# Editing a nanobody against a DUF4440 domain protein

The target was a DUF4440 domain-containing protein from Desulfovibrionaceae, possibly a single domain of it. Its binding site combined a hydrophobic pocket, lined by helices and strands, with a rim bearing several arginines.

Target sequence: MIDQDNAGKELRDKIEMYRESIIHADKPELAEQVWDTAPETSFIHPRGHERGWEAIRDNFYTKTMANTFSRRELRLTGEPIIHLYGDAAVAEFDWEFTATRRADNGERHTSGRESQIYVRRPGRGWRLVHVHYSGPAATA

Starting nanobody (116 residues): EVQLQASGGGLVQAGGSLRLSCAASRSVLRFYSAGWYRQAPGKQRELVASITSSGSTKYPDSVKGRFAISRDNAENTVYLQMNSLKPEDTAVYYCNTARGYFEEFWGQGTQVTVSS

The predicted pose of the binder on its target:
Amino acid sequence: MIDQDNAGKELRDKIEMYRESIIHADKPELAEQVWDTAPETSFIHPRGHERGWEAIRDNFYTKTMANTFSRRELRLTGEPIIHLYGDAAVAEFDWEFTATRRADNGERHTSGRESQIYVRRPGRGWRLVHVHYSGPAATA
Amino acid sequence: EVQLQASGGGLVQAGGSLRLSCAASRSVLRFYSAGWYRQAPGKQRELVASITSSGSTKYPDSVKGRFAISRDNAENTVYLQMNSLKPEDTAVYYCNTARGYFEEFWGQGTQVTVSS
Repeated sequence: MIDQDNAGKELRDKIEMYRESIIHADKPELAEQVWDTAPETSFIHPRGHERGWEAIRDNFYTKTMANTFSRRELRLTGEPIIHLYGDAAVAEFDWEFTATRRADNGERHTSGRESQIYVRRPGRGWRLVHVHYSGPAATA
Repeated sequence: EVQLQASGGGLVQAGGSLRLSCAASRSVLRFYSAGWYRQAPGKQRELVASITSSGSTKYPDSVKGRFAISRDNAENTVYLQMNSLKPEDTAVYYCNTARGYFEEFWGQGTQVTVSS
């Protein structure tokens, strides 16, 4: 049985690696150490649904993060909430994203809310299998 | 499906002022960053003003002190106040905002012409 304090620390470290994979999107090996690189892995976002690791690599990391932006920063706006379910975990957090566009040096500064699902894999540790984000909460 | 509508352009004498408006659909009430850009014939589009969600602003040296970006969240509108206009400010002006990691929205341009 895994210690919940140790698993929580490991998952916060994985979330930090996720942030670093976005900041350094030109280094595909960083993302491959965070995500489960399987066809079942997925990413839902307001523009669509990336089905499988290859779609996530190509559309999120290469096309969007690396090719569109010359600089990227992702900041968590509070502590992640982490819930353990044996060999699975849910992480929930809000974020701010700052980036510089290559095309015109304009700045993007957006925010969102994100849920992540991690699964513990034998010999590989916790791996990210699903992300879903939406924009900030609507006010009435 | 965010739509941005830029308006307020026109012909003005050098030294004059104009205020541009960028009205947005409800989904961009919460602009996280917004910007004004301009493009003169034969030139690349360039940033002329940006504002972050925290209210920080940025301007290139060519307009600093003369242009001011602001926003009114209640009106879903971003403004560009342009003072001490010069003929070299003549361009089509565009507004922009973004959402999340993937989405970028551009308004239609509004022509500003500054005569000497």

Residues are numbered sequentially along each chain, without an antibody numbering scheme. All structures and outcomes were computed, and no binding was measured.

At the start, the binder's CDR3 placed Tyr101 and Phe102 among the target's aromatic residues, while its CDR1, CDR2 and framework touched the surrounding surface. Each round edited the best design so far, called the parent.

## Round 1: R99G

R99G, in CDR3, gave a predicted gain. Arg99 had only grazed target Arg108 and Thr110, whereas Gly99 made a backbone hydrogen bond to Arg108. Binder Phe102 and Glu103 also gained hydrogen bonds to target Tyr133. Removing a long, positive side chain near a target arginine probably helped the loop settle. The variant became the parent.

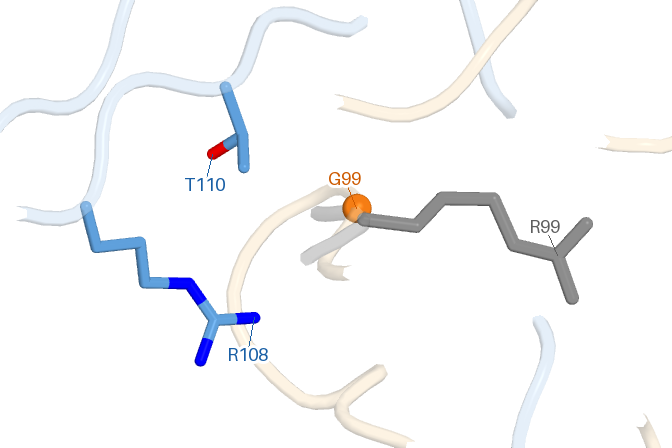
R99G beside target Arg108 and Thr110, with the old side chain in gray, the new in orange and target residues in blue. Throughout, dashed lines are the polar contacts of just the one model drawn; the description keeps to bonds found in a majority of the models.

## Round 2: R30K, E103P and E104D

Together, R30K in CDR1 and E103P and E104D in CDR3 lowered predicted affinity. Binder position 30 had little contact before or after, and Asp104 preserved the salt bridges to target Arg101 and Arg108. Pro103, however, lay against target Thr64 and Thr68, without the hydrogen bonds Glu103 had made to Arg108 and Tyr133. Proline was the likeliest cause, though it was not tested alone. The parent was kept.

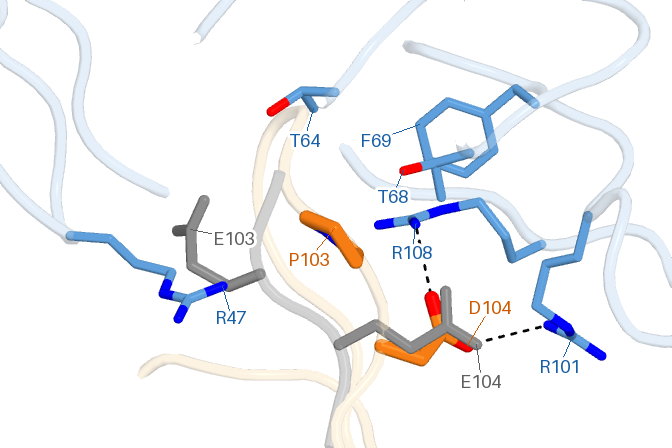
E103P and E104D near target Arg47, Thr64, Thr68, Arg101 and Arg108, with the old binder laid onto the new pose.

## Round 3: A98E

With A98E in CDR3, predicted affinity was essentially unchanged. Glu98 packed against target Arg108, as alanine had, and added a salt bridge to Arg101. The cost of taking the charges out of water may have offset their attraction. The edit was not adopted.

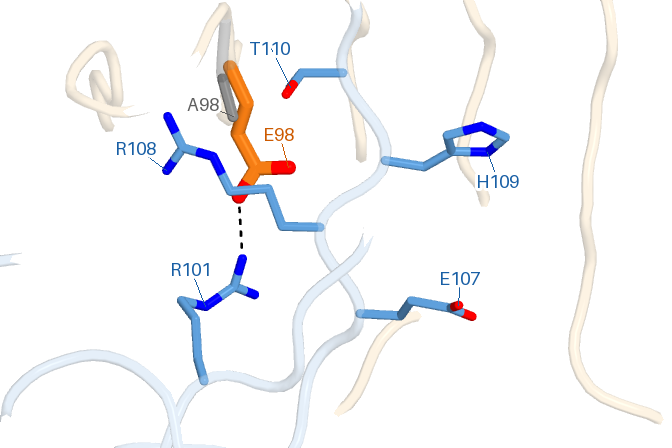
A98E near target Arg101, Arg108 and Thr110.

## Round 4: S33H and F105W

Pairing S33H in CDR1 with F105W in CDR3 made no appreciable predicted difference. Ser33 had brushed target His109 and Thr110, while His33 rested on Arg108. Trp105 lay against target Arg47, like the phenylalanine before it. Binder Lys58 gained a salt bridge to target Glu107, but binder Thr52 lost contact with His109. The parent stayed.

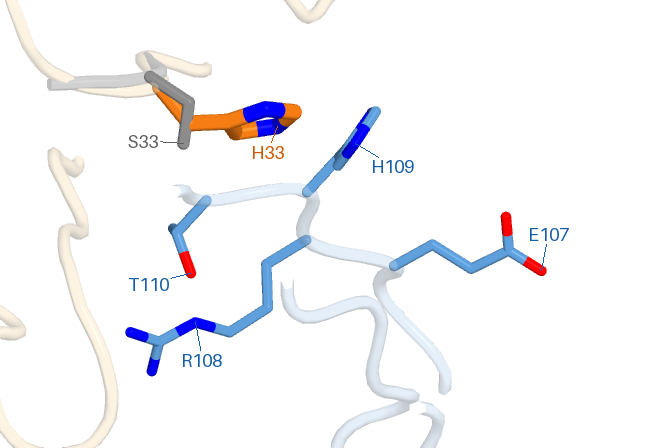
S33H beside target Glu107, Arg108, His109 and Thr110.

## Round 5: G100N, F102T and E103Y

The CDR3 edits G100N, F102T and E103Y produced a large predicted loss, and the complex could not be modelled reliably. In the parent, Gly100 had hydrogen-bonded through its backbone to target Arg108 and Thr110, Phe102 had packed among aromatic rings, and Glu103 had bonded to Tyr133. Crowding the loop while removing a ring plausibly spoiled the fit, but the effects could not be separated. All were discarded.

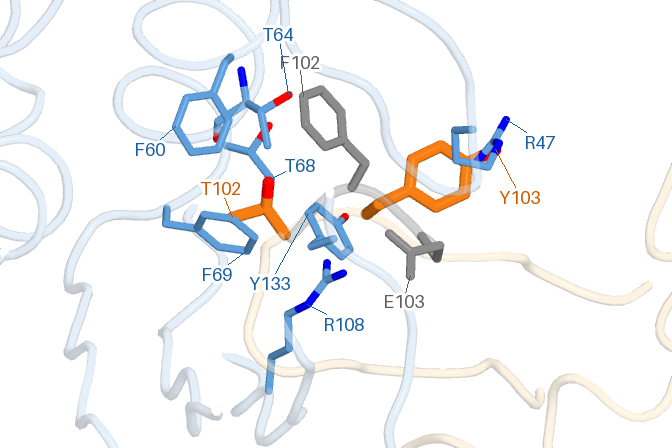
F102T and E103Y, laid onto the parent's pose, near target Arg47, Phe60, Arg108 and Tyr133.

## Round 6: L29F, A98E and F105W

Predicted affinity was higher when L29F in CDR1 accompanied A98E and F105W. Neither leucine nor phenylalanine at binder position 29 touched the target consistently. Glu98 again paired with target Arg101, and Trp105 maintained the packing on Arg47. Binder Phe102 gained a backbone hydrogen bond to Arg47, and framework Gln44 met target Asp104, while some other packing was lost.

A98E had been neutral alone, as had F105W with S33H. Phe29 may have helped shape the loops, or the edits may have cooperated; the contacts did not settle this. All three were carried forward.

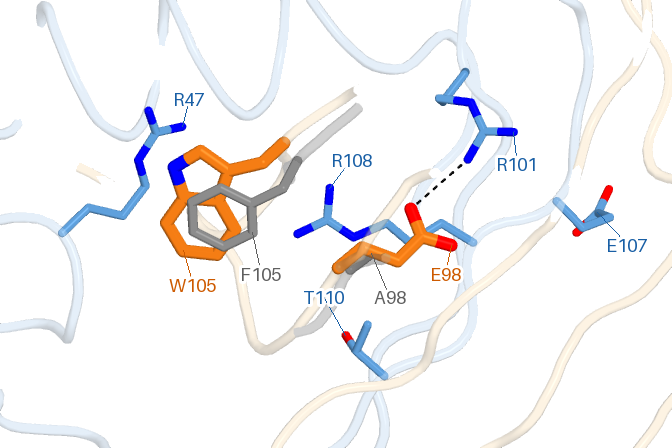
A98E and F105W near target Arg47, Arg101 and Arg108.

## Round 7: F31I, G99R and Y101F

A large predicted loss followed F31I in CDR1 with G99R and Y101F. Ile31 preserved the contact with target Ala138, and Arg99 kept the backbone bond to Arg108 while touching Pro46. Phe101 stayed in the pocket but, lacking a hydroxyl, lost tyrosine's hydrogen bonds to target Trp95 and Glu114. It also lost its backbone bond to Arg108 and its packing on Ile22 and Phe43. Either CDR3 edit could have been responsible. The parent was retained.

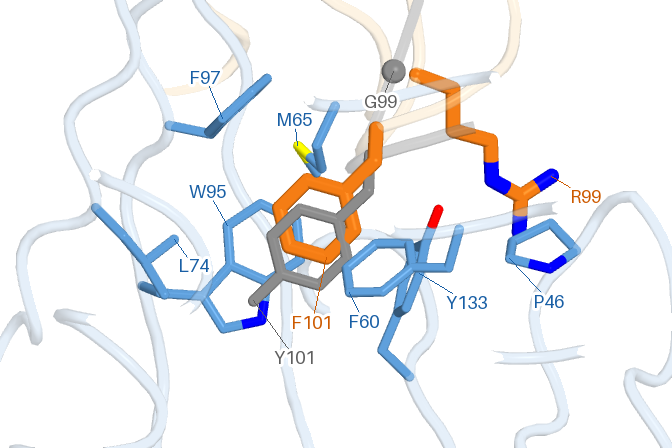
Y101F and G99R with target Pro46, Phe60, Trp95, Phe97 and Tyr133.

## Round 8: F31Y

F31Y left predicted affinity about the same. Both rings packed against target Ala138, and the added hydroxyl found no steady partner on the target. The edit was set aside.

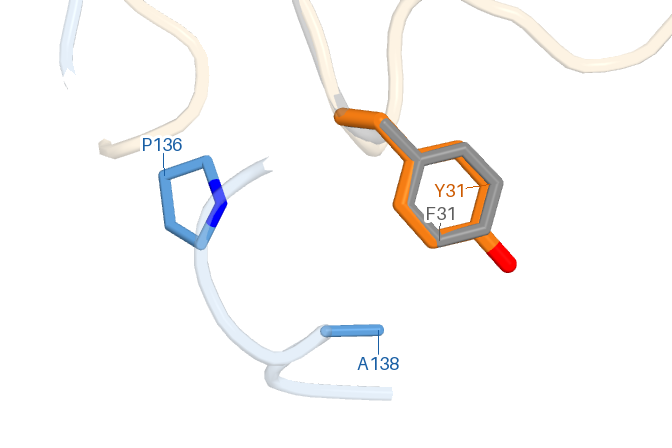
F31Y near target Pro136 and Ala138.

## Round 9: F31Y and Y101N

Combining F31Y with Y101N made predicted affinity much lower and left no trustworthy pose. Since F31Y alone had been neutral, the loss pointed to Y101N. Tyr101 had packed against target Ile22, Phe43, Phe60, Met65, Leu74, Trp95, Phe97 and Tyr133. Small, polar asparagine presumably could not fill that hydrophobic space. Neither edit was kept.

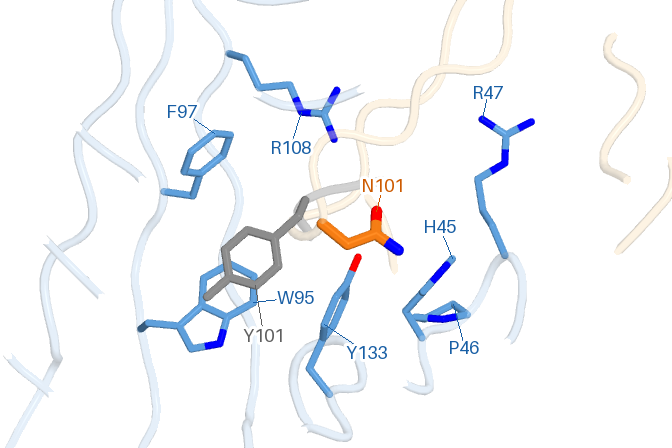
Y101N, laid onto the parent's pose, near target Trp95, Phe97, Arg108 and Tyr133.

## Round 10: F102I

F102I brought a predicted loss. Ile102 still touched target His45, Arg47 and Phe60, but gave up the ring's packing on Phe43, Asn59, Thr64 and Tyr133 and the backbone bond to Arg47. A branched hydrophobic side chain appeared to be only a partial substitute for a broad, flat ring. Phe102 remained.

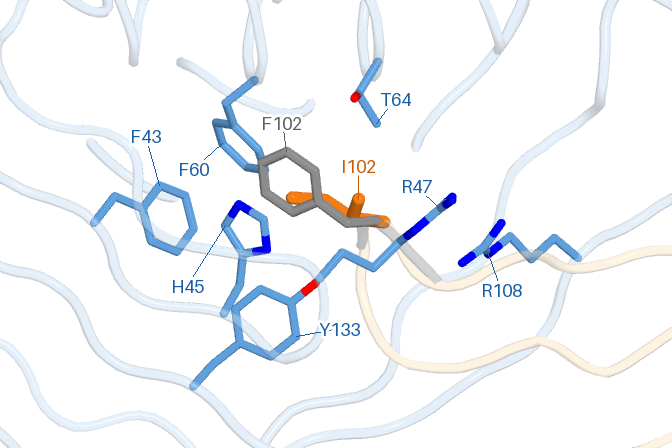
F102I among target Phe43, His45, Arg47, Phe60 and Tyr133.

## Round 11: F102A

For F102A, the predicted loss was large. Ala102 made only glancing contact with target Arg47, Thr64, Arg108 and Tyr133, and new contacts elsewhere did not compensate. The order of phenylalanine, isoleucine and alanine suggested that this position rewarded filling the available space. The parent was unchanged.

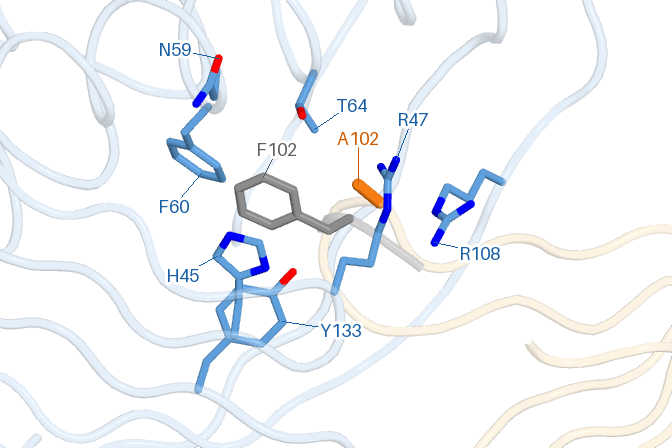
F102A among target His45, Arg47, Phe60, Thr64 and Tyr133.

## Round 12: S33H and S53Y

S33H together with S53Y in CDR2 raised predicted affinity. Neither serine had held a steady contact in the parent. His33 now hydrogen-bonded to the backbone of target His109 and packed on Thr110, while Tyr53 lay against Pro136, a common pairing of rings. The larger side chains probably extended the interface. S33H had sat differently in round 4, and S53Y was not tested alone, so the credit belonged to the pair. Both entered the parent.

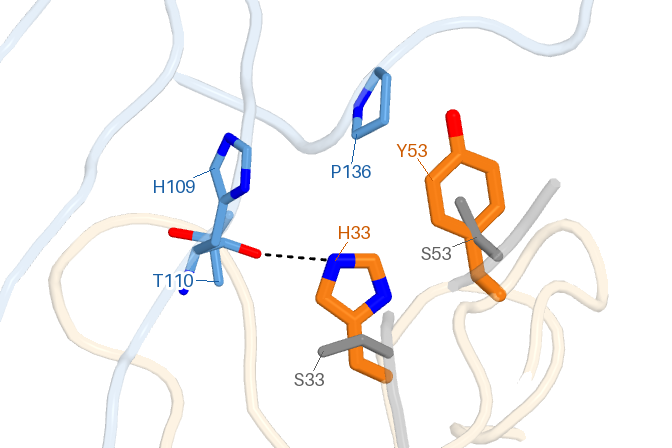
S53Y and S33H with target His109, Thr110 and Pro136.

## Round 13: G99E, Y101F and W105F

Predicted affinity fell sharply with G99E, Y101F and W105F. Glu99 lost glycine's backbone bond to target Arg108 and merely skimmed Pro46 and Thr110. Phe101 kept most of the pocket packing but again lacked the hydrogen bonds to Trp95 and Glu114. Phe105 still lay on Arg47. The contacts implicated binder positions 99 and 101 without distinguishing between them, and the variant was dropped.

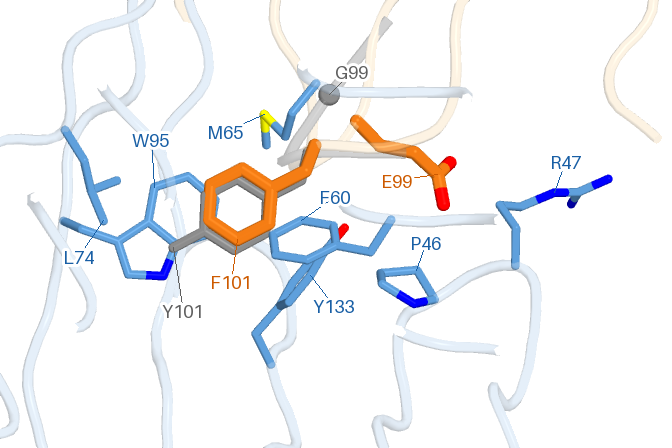
Y101F and G99E with target Pro46, Phe60, Met65, Trp95 and Tyr133.

## Round 14: Y101P

Y101P caused a large predicted loss, with no dependable placement of the binder. Proline removed the aromatic ring, its hydroxyl and the backbone NH, and restricted the loop's shape. It probably could reproduce neither the pocket packing nor the hydrogen bonding of Tyr101, which was retained.

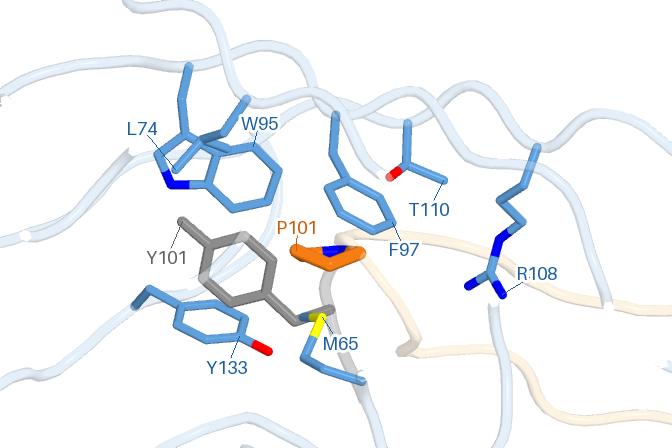
Y101P, with target Met65, Leu74, Trp95, Phe97 and Tyr133.

## Round 15: G99R

On its own, G99R made predicted affinity much lower. Arg99 kept the backbone bond to target Arg108 and touched Gly135, but binder Phe102 lost its backbone bond to Arg47 and its packing on Asn59. A bulky side chain here seemed to disturb the rest of the loop, consistent with rounds 1, 7 and 13. This also meant that the losses involving Y101F could not be assigned to the missing hydroxyl. Gly99 stayed.

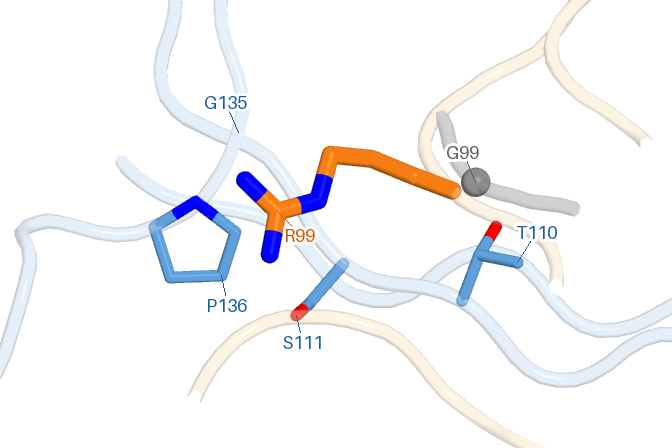
G99R near target Thr110, Ser111, Gly135 and Pro136.

## The resulting design

The best design came from round 12 and carried L29F, S33H, S53Y, A98E, R99G and F105W. Its predicted affinity was much higher than at the start, and its interface was modelled with confidence.

Final sequence: EVQLQASGGGLVQAGGSLRLSCAASRSVFRFYHAGWYRQAPGKQRELVASITYSGSTKYPDSVKGRFAISRDNAENTVYLQMNSLKPEDTAVYYCNTEGGYFEEWWGQGTQVTVSS

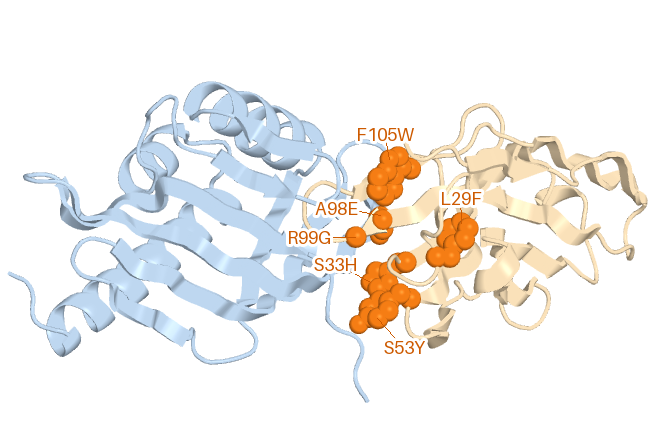
The final complex, with the target in pale blue, the binder in pale orange and the side chains that differ from the start as orange spheres.

## What this target wants from a binder

The predictions favored aromatic rings at binder positions 101 and 102. Tyr101 filled the hydrophobic pocket and hydrogen-bonded to target Trp95 and Glu114, while Phe102 packed against Phe43, His45, Phe60 and Tyr133. Glycine was preferred at position 99, where it and Gly100 bonded through their backbones to target Arg108.

Around this core, the favored design set Glu98 and Glu104 against the target's arginines and Glu103 against Tyr133, although an added salt bridge alone brought no predicted gain. His33 and Tyr53 helped as a pair at the edge, and position 31 accepted phenylalanine or tyrosine.

The predictions argued against long side chains at position 99, asparagine or proline at 101, and smaller, nonaromatic residues at 102. Replacing Gly100 or Glu103, or removing the Tyr101 hydroxyl, also looked risky, though these changes were tried only in combination with others.